A glutamate on one helix is the most distinctive residue of this site, offering a negative charge close to an exposed strand edge. It belongs to the target, the archaeal large ribosomal subunit protein uL6. The binder is a 93-residue minibinder, and every structure and binding effect described here is inferred by computation, not observed.

Target sequence: MASNALSMEVEIPQGIEVTVTGDTVSVKGPKGTVSRTFMGTGLKFASKDGKITIKSAASKKNTRAVAGTVSSHIKSLITGVTDGYTSKLKLVYSHFPMTIKTQGKELVIENFLGEHNPRKAKIIGDSKVEVKGQILTVTGNGRESVGQTAANIEQATRILDRDHRVFQDGIYLIERNGVPVK

Starting binder: GEYRLYLSAKIPEKLVVKVMKAILKAGLRDVESEEGEDGTAYFSAIVRDEKGLSKEELRKEVEERARKEVEKLAKENGLDIKLEMELFRPLPN

Backbone model:
Amino acid sequence: MASNALSMEVEIPQGIEVTVTGDTVSVKGPKGTVSRTFMGTGLKFASKDGKITIKSAASKKNTRAVAGTVSSHIKSLITGVTDGYTSKLKLVYSHFPMTIKTQGKELVIENFLGEHNPRKAKIIGDSKVEVKGQILTVTGNGRESVGQTAANIEQATRILDRDHRVFQDGIYLIERNGVPVK
Amino acid sequence: GEYRLYLSAKIPEKLVVKVMKAILKAGLRDVESEEGEDGTAYFSAIVRDEKGLSKEELRKEVEERARKEVEKLAKENGLDIKLEMELFRPLPN
Repeated sequence: MASNALSMEVEIPQGIEVTVTGDTVSVKGPKGTVSRTFMGTGLKFASKDGKITIKSAASKKNTRAVAGTVSSHIKSLITGVTDGYTSKLKLVYSHFPMTIKTQGKELVIENFLGEHNPRKAKIIGDSKVEVKGQILTVTGNGRESVGQTAANIEQATRILDRDHRVFQDGIYLIERNGVPVK
Repeated sequence: GEYRLYLSAKIPEKLVVKVMKAILKAGLRDVESEEGEDGTAYFSAIVRDEKGLSKEELRKEVEERARKEVEKLAKENGLDIKLEMELFRPLPN
């Protein structure tokens, strides 16, 4: 059987710089630099001729599935530094317009339900938050960091000690990394 | 259970991969990094609780392990690297 070798390729777009150091793939693009370590996969990585190659000398029954997953992760790194990752949330309120401010690594949410103490959400990694109308947009080059920042914002306005049938104010996720929530 | 954590440190760009390797030596896996504009590098990693520790006990142990490995790297390079844990959250089963 001539199925012992595996080779997959991921194209490197124009303007993207890839560096391979052992099991670590570093990707630099217009939006920034991200790196990921793929330990214990049995795969070898190289950057050559505008492509990232993923190779294995032995093809166990899981090797193709692992290579496919790793290929997908590498494509995600490239997406992160070219287009970026985006999550969107909607400000919902009836009588208490919220004021949104960024203070260092925190998003500060003032006047939630008229409360005097602001609500706060940590901004993770290199993520940035922009408010336009009633839409909060979280952007960044790290898929996990953008997702976690959006989750932190949604969690910051949870109503735990009031009747939810009366108080539905909050900041709610409506799009996760380009995909509408539902 | 497994936990995702986020760490940060101000480090030269050329040391980011070496710091990722130090984080791996601390027993963390699935290490990713992002670089900020202010010279801050951010690291995401996963740890598995194999001892049945509480969340707070595991967080403290992981912080200590990660800082020790990064301090070794810092000493080798004549640097003072302050590794901060930004977040420590459980992953779904």

That glutamate is the target's Glu144, and the edge runs from its Thr33 to Thr37, where the binder's second strand pairs with it. Each step makes swaps in the binder and is compared with the incumbent, the best design so far.

## Step 1: Arg4 and Ser33

The swaps are Arg4 to His and Ser33 to Gln. Arg4, on the first strand, forms a salt bridge with target Glu144, while Ser33 pairs through its backbone with target Ser35.

Together they are expected to reduce affinity sharply, and no reliable complex emerges. Histidine is shorter and mostly neutral, so a lost salt bridge may contribute.

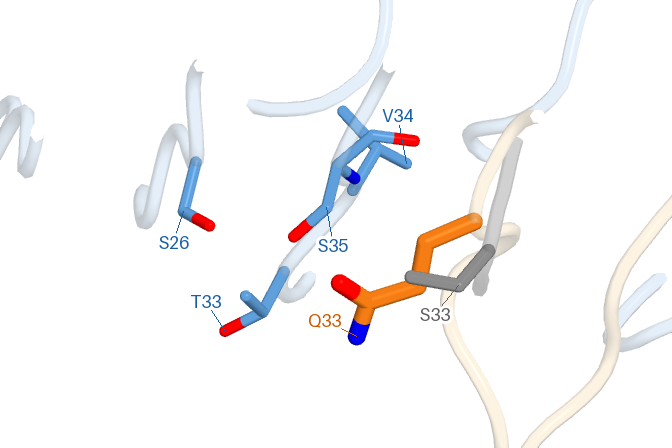
Ser33 to Gln, overlaid on the incumbent's pose near target Val34 and Ser35, with the old side chain gray, the new one orange and the target blue. Here and below, any dashes link polar atoms that lie close in one sampled model; the discussion ignores those that don't recur across predictions.

## Step 2: Met20 and Asp30

Next come Met20 to Trp and Asp30 to Lys. The helical Met20 rests against target Thr24, Ser35 and Arg36, and Asp30, in a loop, grazes the same arginine.

A large drop in affinity is expected, with the binder's placement uncertain. The rigid indole may crowd the surface, or lysine may repel target Arg36.

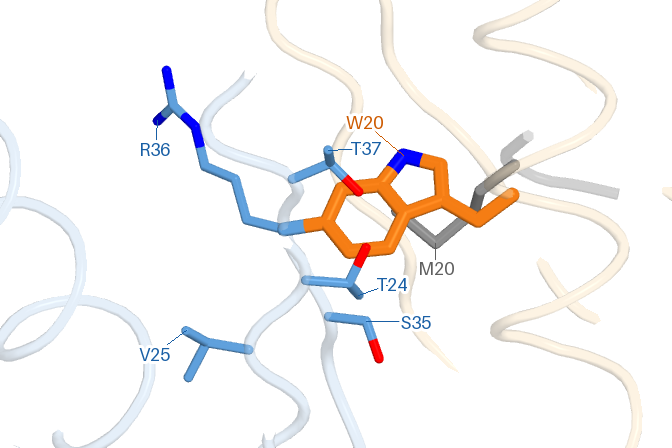
Met20 to Trp beside target Thr24, Ser35 and Arg36.

## Step 3: Asp30 and Arg89

This step makes Asp30 to Arg and Arg89 to Lys. Asp30 lies near target Arg36, and the loop residue Arg89 hydrogen-bonds to target Gln148.

Affinity is expected to fall steeply, and docking is unresolved. A positive charge facing target Arg36 is again a suspect.

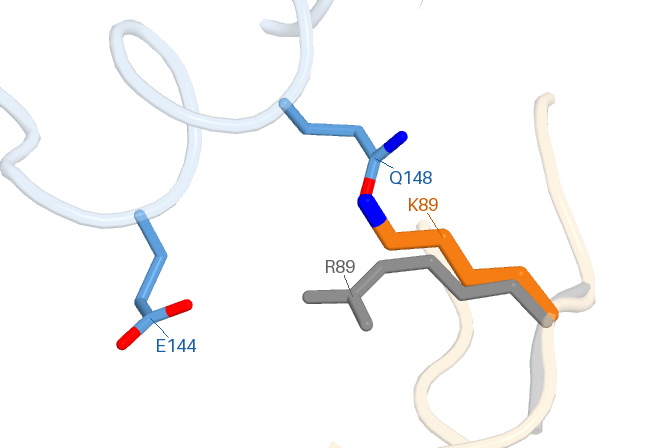
Arg89 to Lys, overlaid on the incumbent's pose near target Glu144 and Gln148.

## Step 4: Glu35 and Pro90

Here we have Glu35 to Thr and Pro90 to Leu. Glu35 meets target Thr33 through both backbone and side chain, whereas Pro90 has no lasting target contact.

The pair is expected to reduce affinity greatly, leaving no dependable binding geometry. Threonine suits strands but may lack glutamate's reach, and removing proline could loosen the loop.

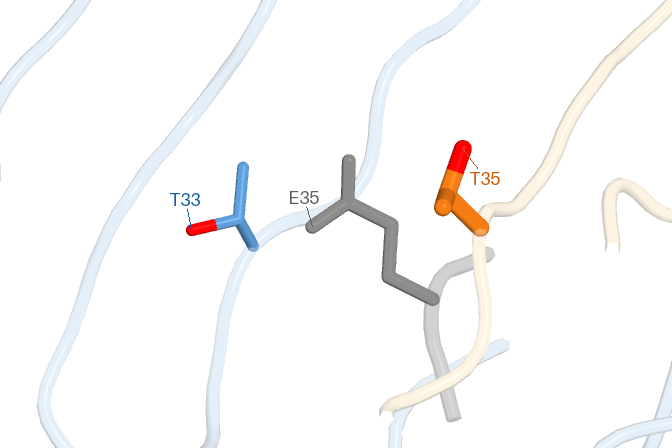
Glu35 to Thr beside target Thr33.

## Step 5: Tyr6 and Glu35

Tyr6 to Phe accompanies Glu35 to Gly. Tyr6, on the first strand, lies against target Ile124 and Gln148 and hydrogen-bonds to the backbone of target Glu144. Glu35 pairs with target Thr33.

The expected loss of affinity is large, and the complex is poorly defined. Phenylalanine lacks the hydroxyl and glycine destabilizes strands, so either could be responsible.

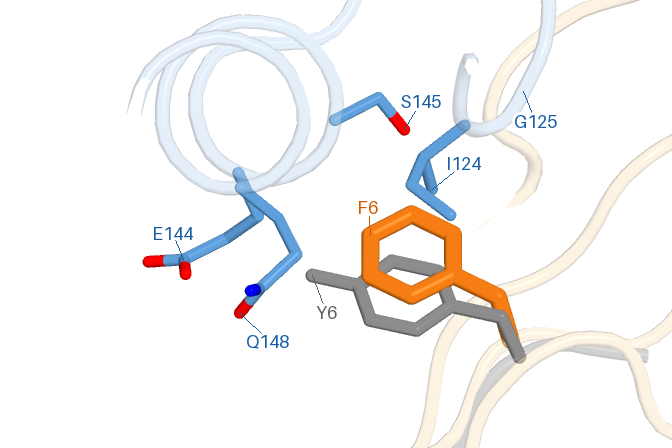
Tyr6 to Phe, overlaid on the incumbent's pose near target Ile124, Glu144 and Gln148.

## Step 6: Leu24 and Val31

Consider Leu24 to Lys with Val31 to Ile. Leu24, on the first helix, touches target Thr37 and Met39, and the loop residue Val31 shares a backbone hydrogen bond with that threonine.

These swaps are expected to reduce affinity severely, with no trustworthy arrangement found. Charge and added bulk may fit poorly in this largely nonpolar corner.

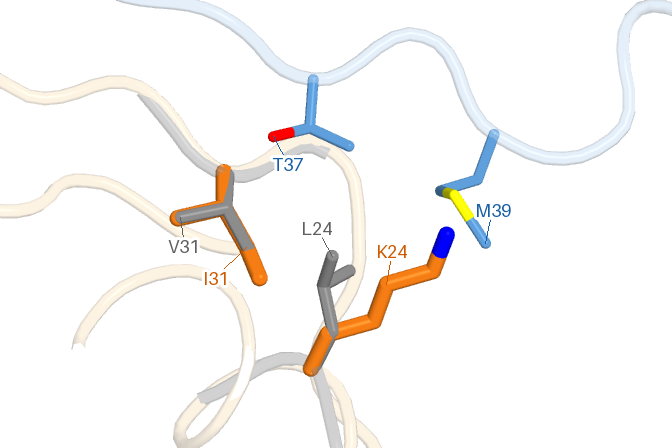
Leu24 to Lys and Val31 to Ile, overlaid on the incumbent's pose near target Thr37 and Met39.

## Step 7: Glu35 and Arg89

Two charges reverse, with Glu35 to Lys and Arg89 to Glu. The old residues contact target Thr33 and Gln148, respectively.

Much lower affinity is expected, and the binder finds no clear position. Both target partners are neutral, so these contacts offer no simple explanation.

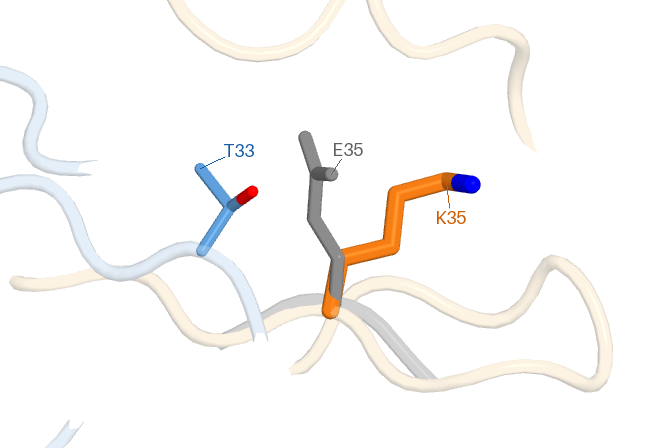
Glu35 to Lys, overlaid on the incumbent's pose near target Thr33.

## Step 8: Leu24 and Glu86

Now Leu24 to Phe joins Glu86 to Arg. Leu24 sits against target Thr37 and Met39, while the backbone of Glu86, on the fourth strand, hydrogen-bonds to target Lys122.

This is expected to reduce affinity heavily, again without a credible complex. The ring may be too large, or the arginine may repel target Lys122.

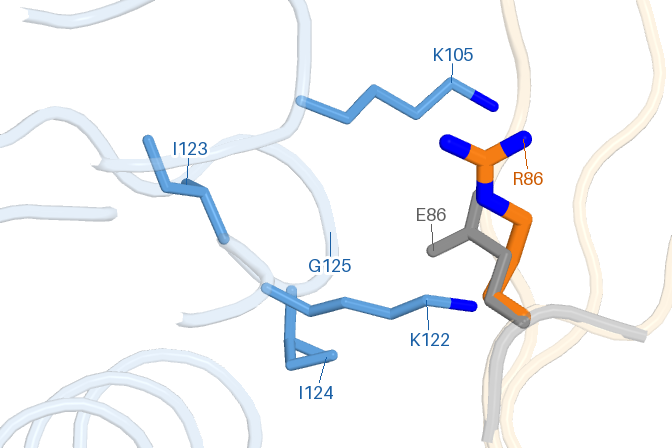
Glu86 to Arg, overlaid on the incumbent's pose near target Lys105 and Lys122.

## Step 9: Ser33 and Ser44

The swaps are Ser33 to His and Ser44 to Asn. Ser33 pairs with the backbone of target Ser35, and Ser44, on the third strand, makes no consistent contact.

They are expected to enhance affinity greatly, and this variant becomes the incumbent. His33 keeps the pairing and also leans on target Ser35, while Asn44 reaches target Glu144. Binder Glu35 gains a hydrogen bond to target Thr33, and binder Glu37 gains a backbone one to target Asp126, despite their like charges. The larger polar side chains plausibly fill gaps, though their contributions cannot be separated.

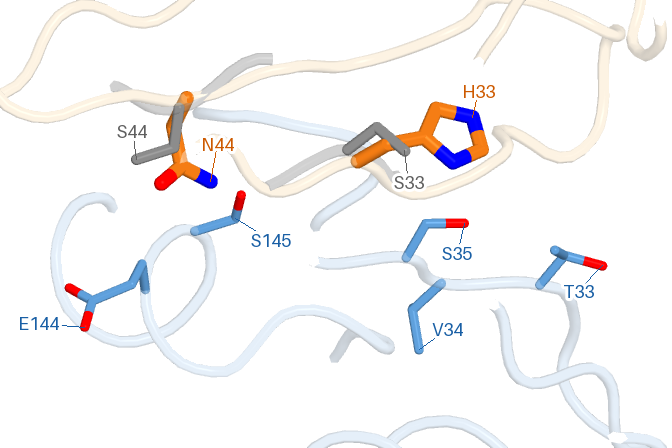
Ser33 to His and Ser44 to Asn near target Ser35, Glu144 and Ser145.

## Step 10: Glu32 and Leu91

Take Glu32 to Asp with Leu91 to His. Glu32, on the second strand, forms a salt bridge with target Arg36, and the loop residue Leu91 touches target Ala151.

Affinity is expected to drop far below the incumbent's, with docking uncertain. Aspartate keeps the charge but may fall short, and histidine makes a nonpolar contact more polar.

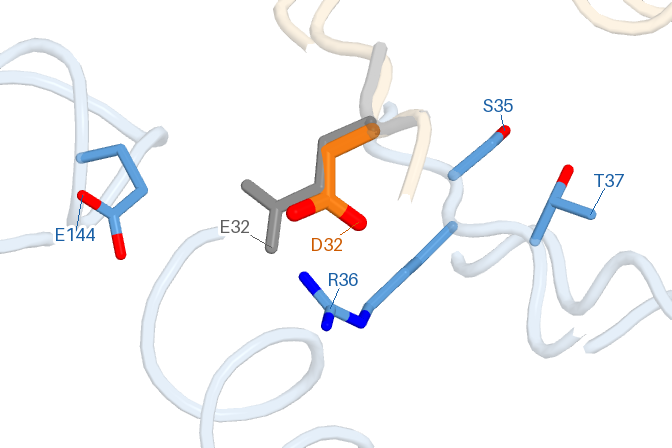
Glu32 to Asp, overlaid on the incumbent's pose near target Arg36.

## Step 11: Tyr6 and Glu34

Tyr6 to Ala comes with Glu34 to Asp. Tyr6 spans target Ile124, Glu144 and Gln148. Glu34, on the second strand, hydrogen-bonds to target Ser145 and the backbone of target Gly142.

A major reduction in affinity is expected, and no convincing complex forms. Shortening both side chains probably leaves a cavity and puts hydrogen bonds out of reach.

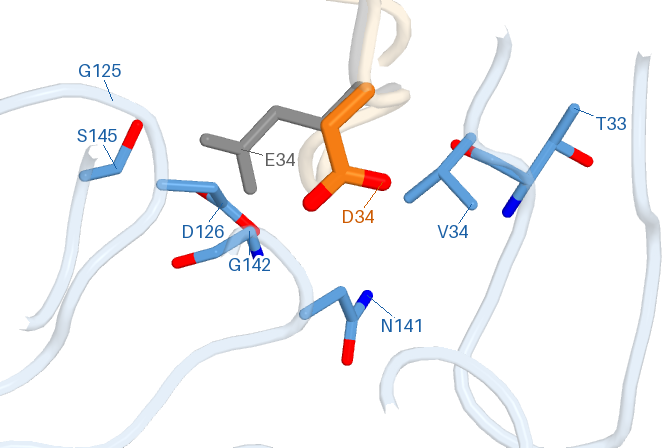
Glu34 to Asp, overlaid on the incumbent's pose near target Gly142 and Ser145.

## Step 12: Leu24 and Arg89

This step makes Leu24 to Val and Arg89 to Pro. Leu24 contacts target Thr37 and Met39, and Arg89 by now only brushes target Gln148.

The pair is expected to enhance affinity, and both swaps enter the incumbent. Val24 retains target Met39, while binder Val31 settles against target Thr37. Pro89 has no regular target contact, and binder Glu37 loses its backbone bond to target Asp126. The smaller valine may allow a closer fit, or proline may stiffen the loop.

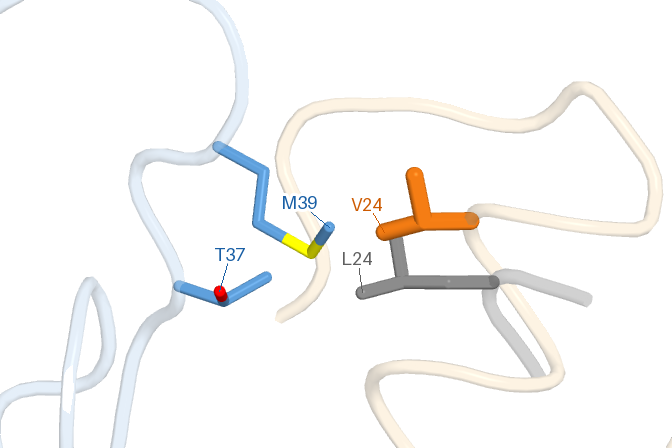
Leu24 to Val beside target Thr37 and Met39.

## Step 13: Val31 and Leu91

Next are Val31 to His and Leu91 to Ser. Val31 both pairs with and rests on target Thr37, while Leu91 skims target Gly147, Gln148 and Ala151.

The swaps are expected to reduce affinity substantially. His31 keeps valine's contacts, but Ser91 loses touch with the target. Binder Val17 and Glu35 also lose packing against target Thr21 and Thr33, respectively, suggesting a shifted fit.

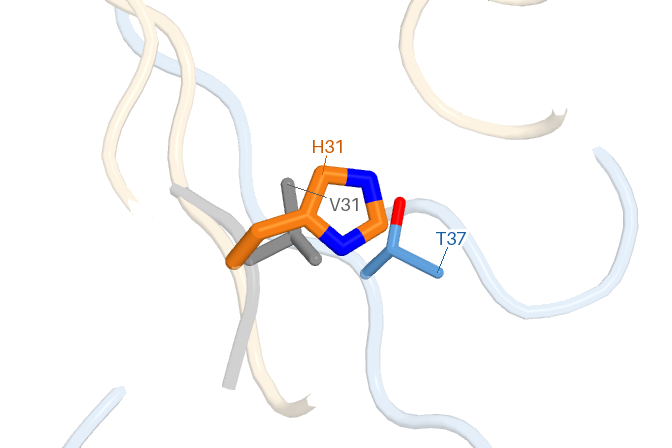
Val31 to His beside target Thr37.

## Step 14: Arg4 and Glu34

Arg4 to Leu is paired with Glu34 to Arg. Arg4 bridges to target Glu144. Glu34 now lies against target Gly125 and hydrogen-bonds to target Ser145 and the backbone of target Asp126.

Far weaker affinity is expected. Leu4 touches target Glu144 without a salt bridge, and Arg34 turns to target Val34 and Asn141. Binder Val17 and His33 lose packing, while binder Glu32 nears the like-charged target Glu144. The new bond to target Asn141 seemingly cannot repay these losses.

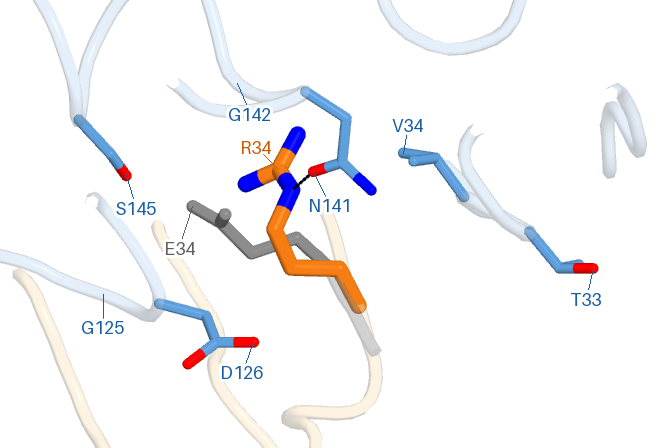
Glu34 to Arg among target Val34, Asp126, Asn141 and Ser145.

## Step 15: Arg4 and Tyr6

The first strand receives Arg4 to Asn and Tyr6 to Arg. Both old residues engage target Glu144, and Tyr6 also covers target Ile124 and Gln148.

This is expected to reduce affinity by a wide margin. Asn4 makes only glancing contact. Arg6 keeps target Ile124 and hydrogen-bonds to target Ser145, but does not replace the salt bridge. Binder Glu32 gains a bridge to target Arg143, while binder Asp30 loses one to target Arg36. Where the positive charge sits appears to matter.

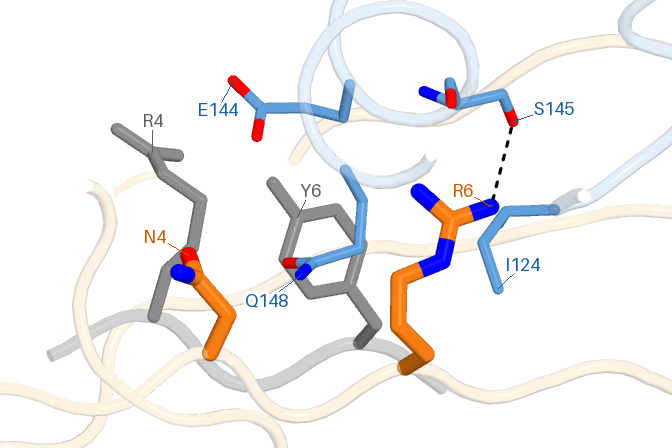
Arg4 to Asn and Tyr6 to Arg near target Ile124, Glu144, Ser145 and Gln148.

## Step 16: Glu34 and Glu86

Glu34 to Arg returns, with Glu86 to Ser. Glu34 contacts target Gly125, Asp126 and Ser145, and Glu86 now forms a salt bridge with target Lys122.

Reduced affinity is expected. Arg34 moves to target Val34, Asn141 and Gly142, and Ser86 offers target Lys122 only a hydrogen bond. Binder Arg4 loses its bridge, and binder Val17 again leaves target Thr21 and Thr24, hinting that the long arginine displaces the binder.

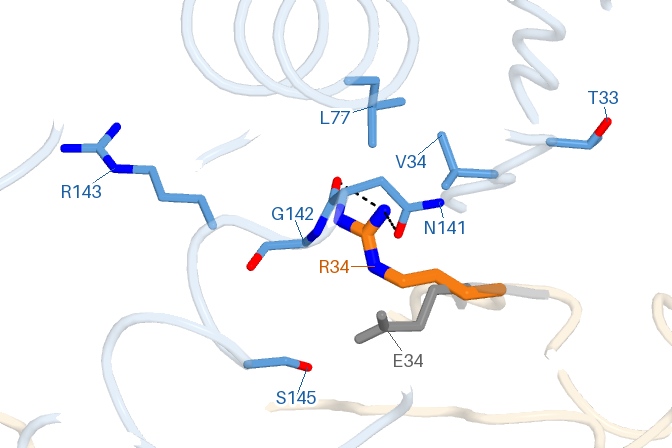
Glu34 to Arg among target Val34, Asn141 and Gly142.

## Step 17: Phe88 and Pro92

Here the swaps are Phe88 to Thr and Pro92 to Phe. Phe88, on the fourth strand, covers target Ile124, Gln148 and Asn152, whereas Pro92 has no stable contact.

The expected reduction in affinity is large, and the binder's position becomes unreliable. Threonine probably cannot cover the surface that the ring did.

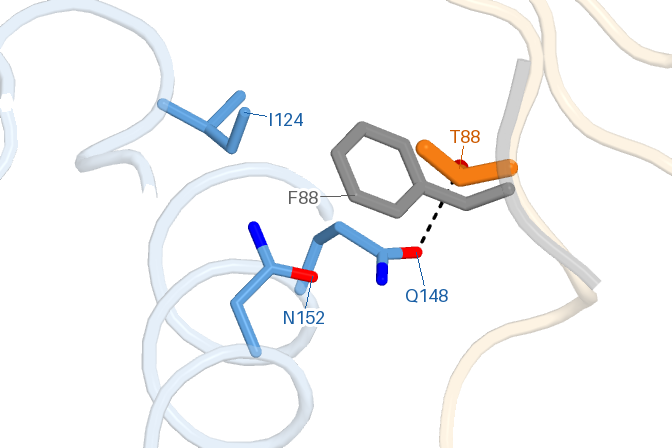
Phe88 to Thr beside target Ile124, Gln148 and Asn152.

## Step 18: Glu34 and Asn44

Glu34 to Gln accompanies Asn44 to Ser. Glu34 hydrogen-bonds to target Asp126 and Ser145, and Asn44 lightly touches target Glu144 and Ser145.

These swaps are expected to reduce affinity. Gln34 keeps target Ser145 but trades target Gly125 and Asp126 for target Val34, Asn141 and Gly142, while Ser44 falls out of contact. An amide may accept hydrogen bonds less well than a carboxylate here, though the serine could equally be the cause.

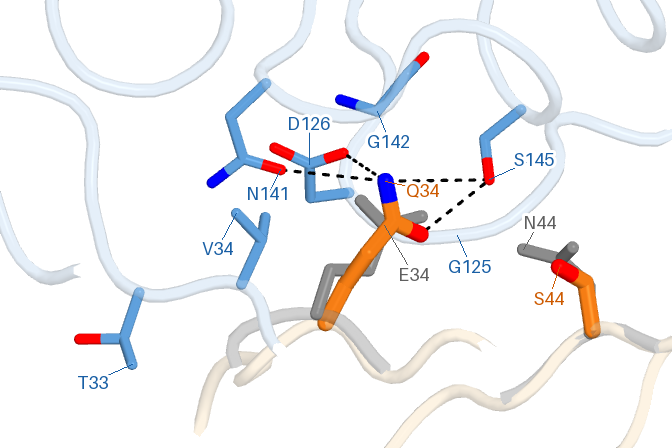
Glu34 to Gln and Asn44 to Ser near target Asp126, Asn141 and Ser145.

## What the site wants

The best design comes from step 12 and carries Leu24 to Val, Ser33 to His, Ser44 to Asn and Arg89 to Pro. Its interface is modelled with confidence, and its expected affinity is far above the starting binder's.

Final binder: GEYRLYLSAKIPEKLVVKVMKAIVKAGLRDVEHEEGEDGTAYFNAIVRDEKGLSKEELRKEVEERARKEVEKLAKENGLDIKLEMELFPPLPN

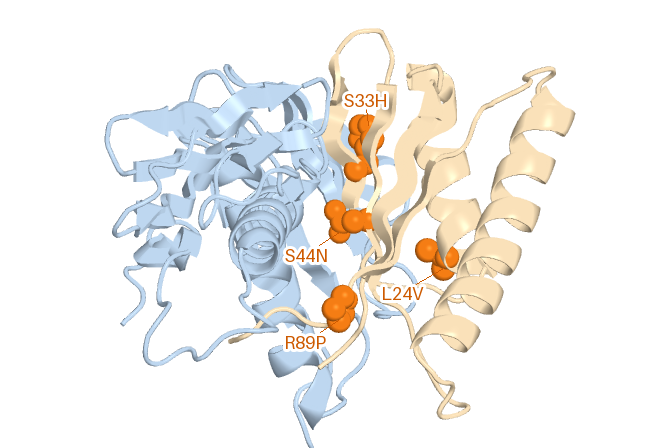
The final complex, with the target pale blue, the binder pale orange and the side chains changed from the start as orange spheres.

Because swaps came in pairs, preferences at single positions remain inferences. The predictions favor backbone pairing of binder Val31, His33 and Glu35 with target Thr37, Ser35 and Thr33, together with the modest added bulk of His33 and Asn44. They favor matched charges: binder Arg4 for target Glu144, binder Asp30 and Glu32 for target Arg36, and binder Glu86 for target Lys122. Binder Glu34 appears to need both its length and its carboxylate to reach target Ser145 and the backbone of target Asp126.

The predictions also favor aromatic rings at binder positions 6 and 88 over target Ile124 and Gln148. On the binder's helix, they favor Val17 and Met20 against target Thr24 and a small aliphatic residue at 24 beside target Met39. They argue against positive charges facing target Arg36 or Lys122, bulky rings at binder positions 20 and 24, and shortening the side chains that anchor the interface.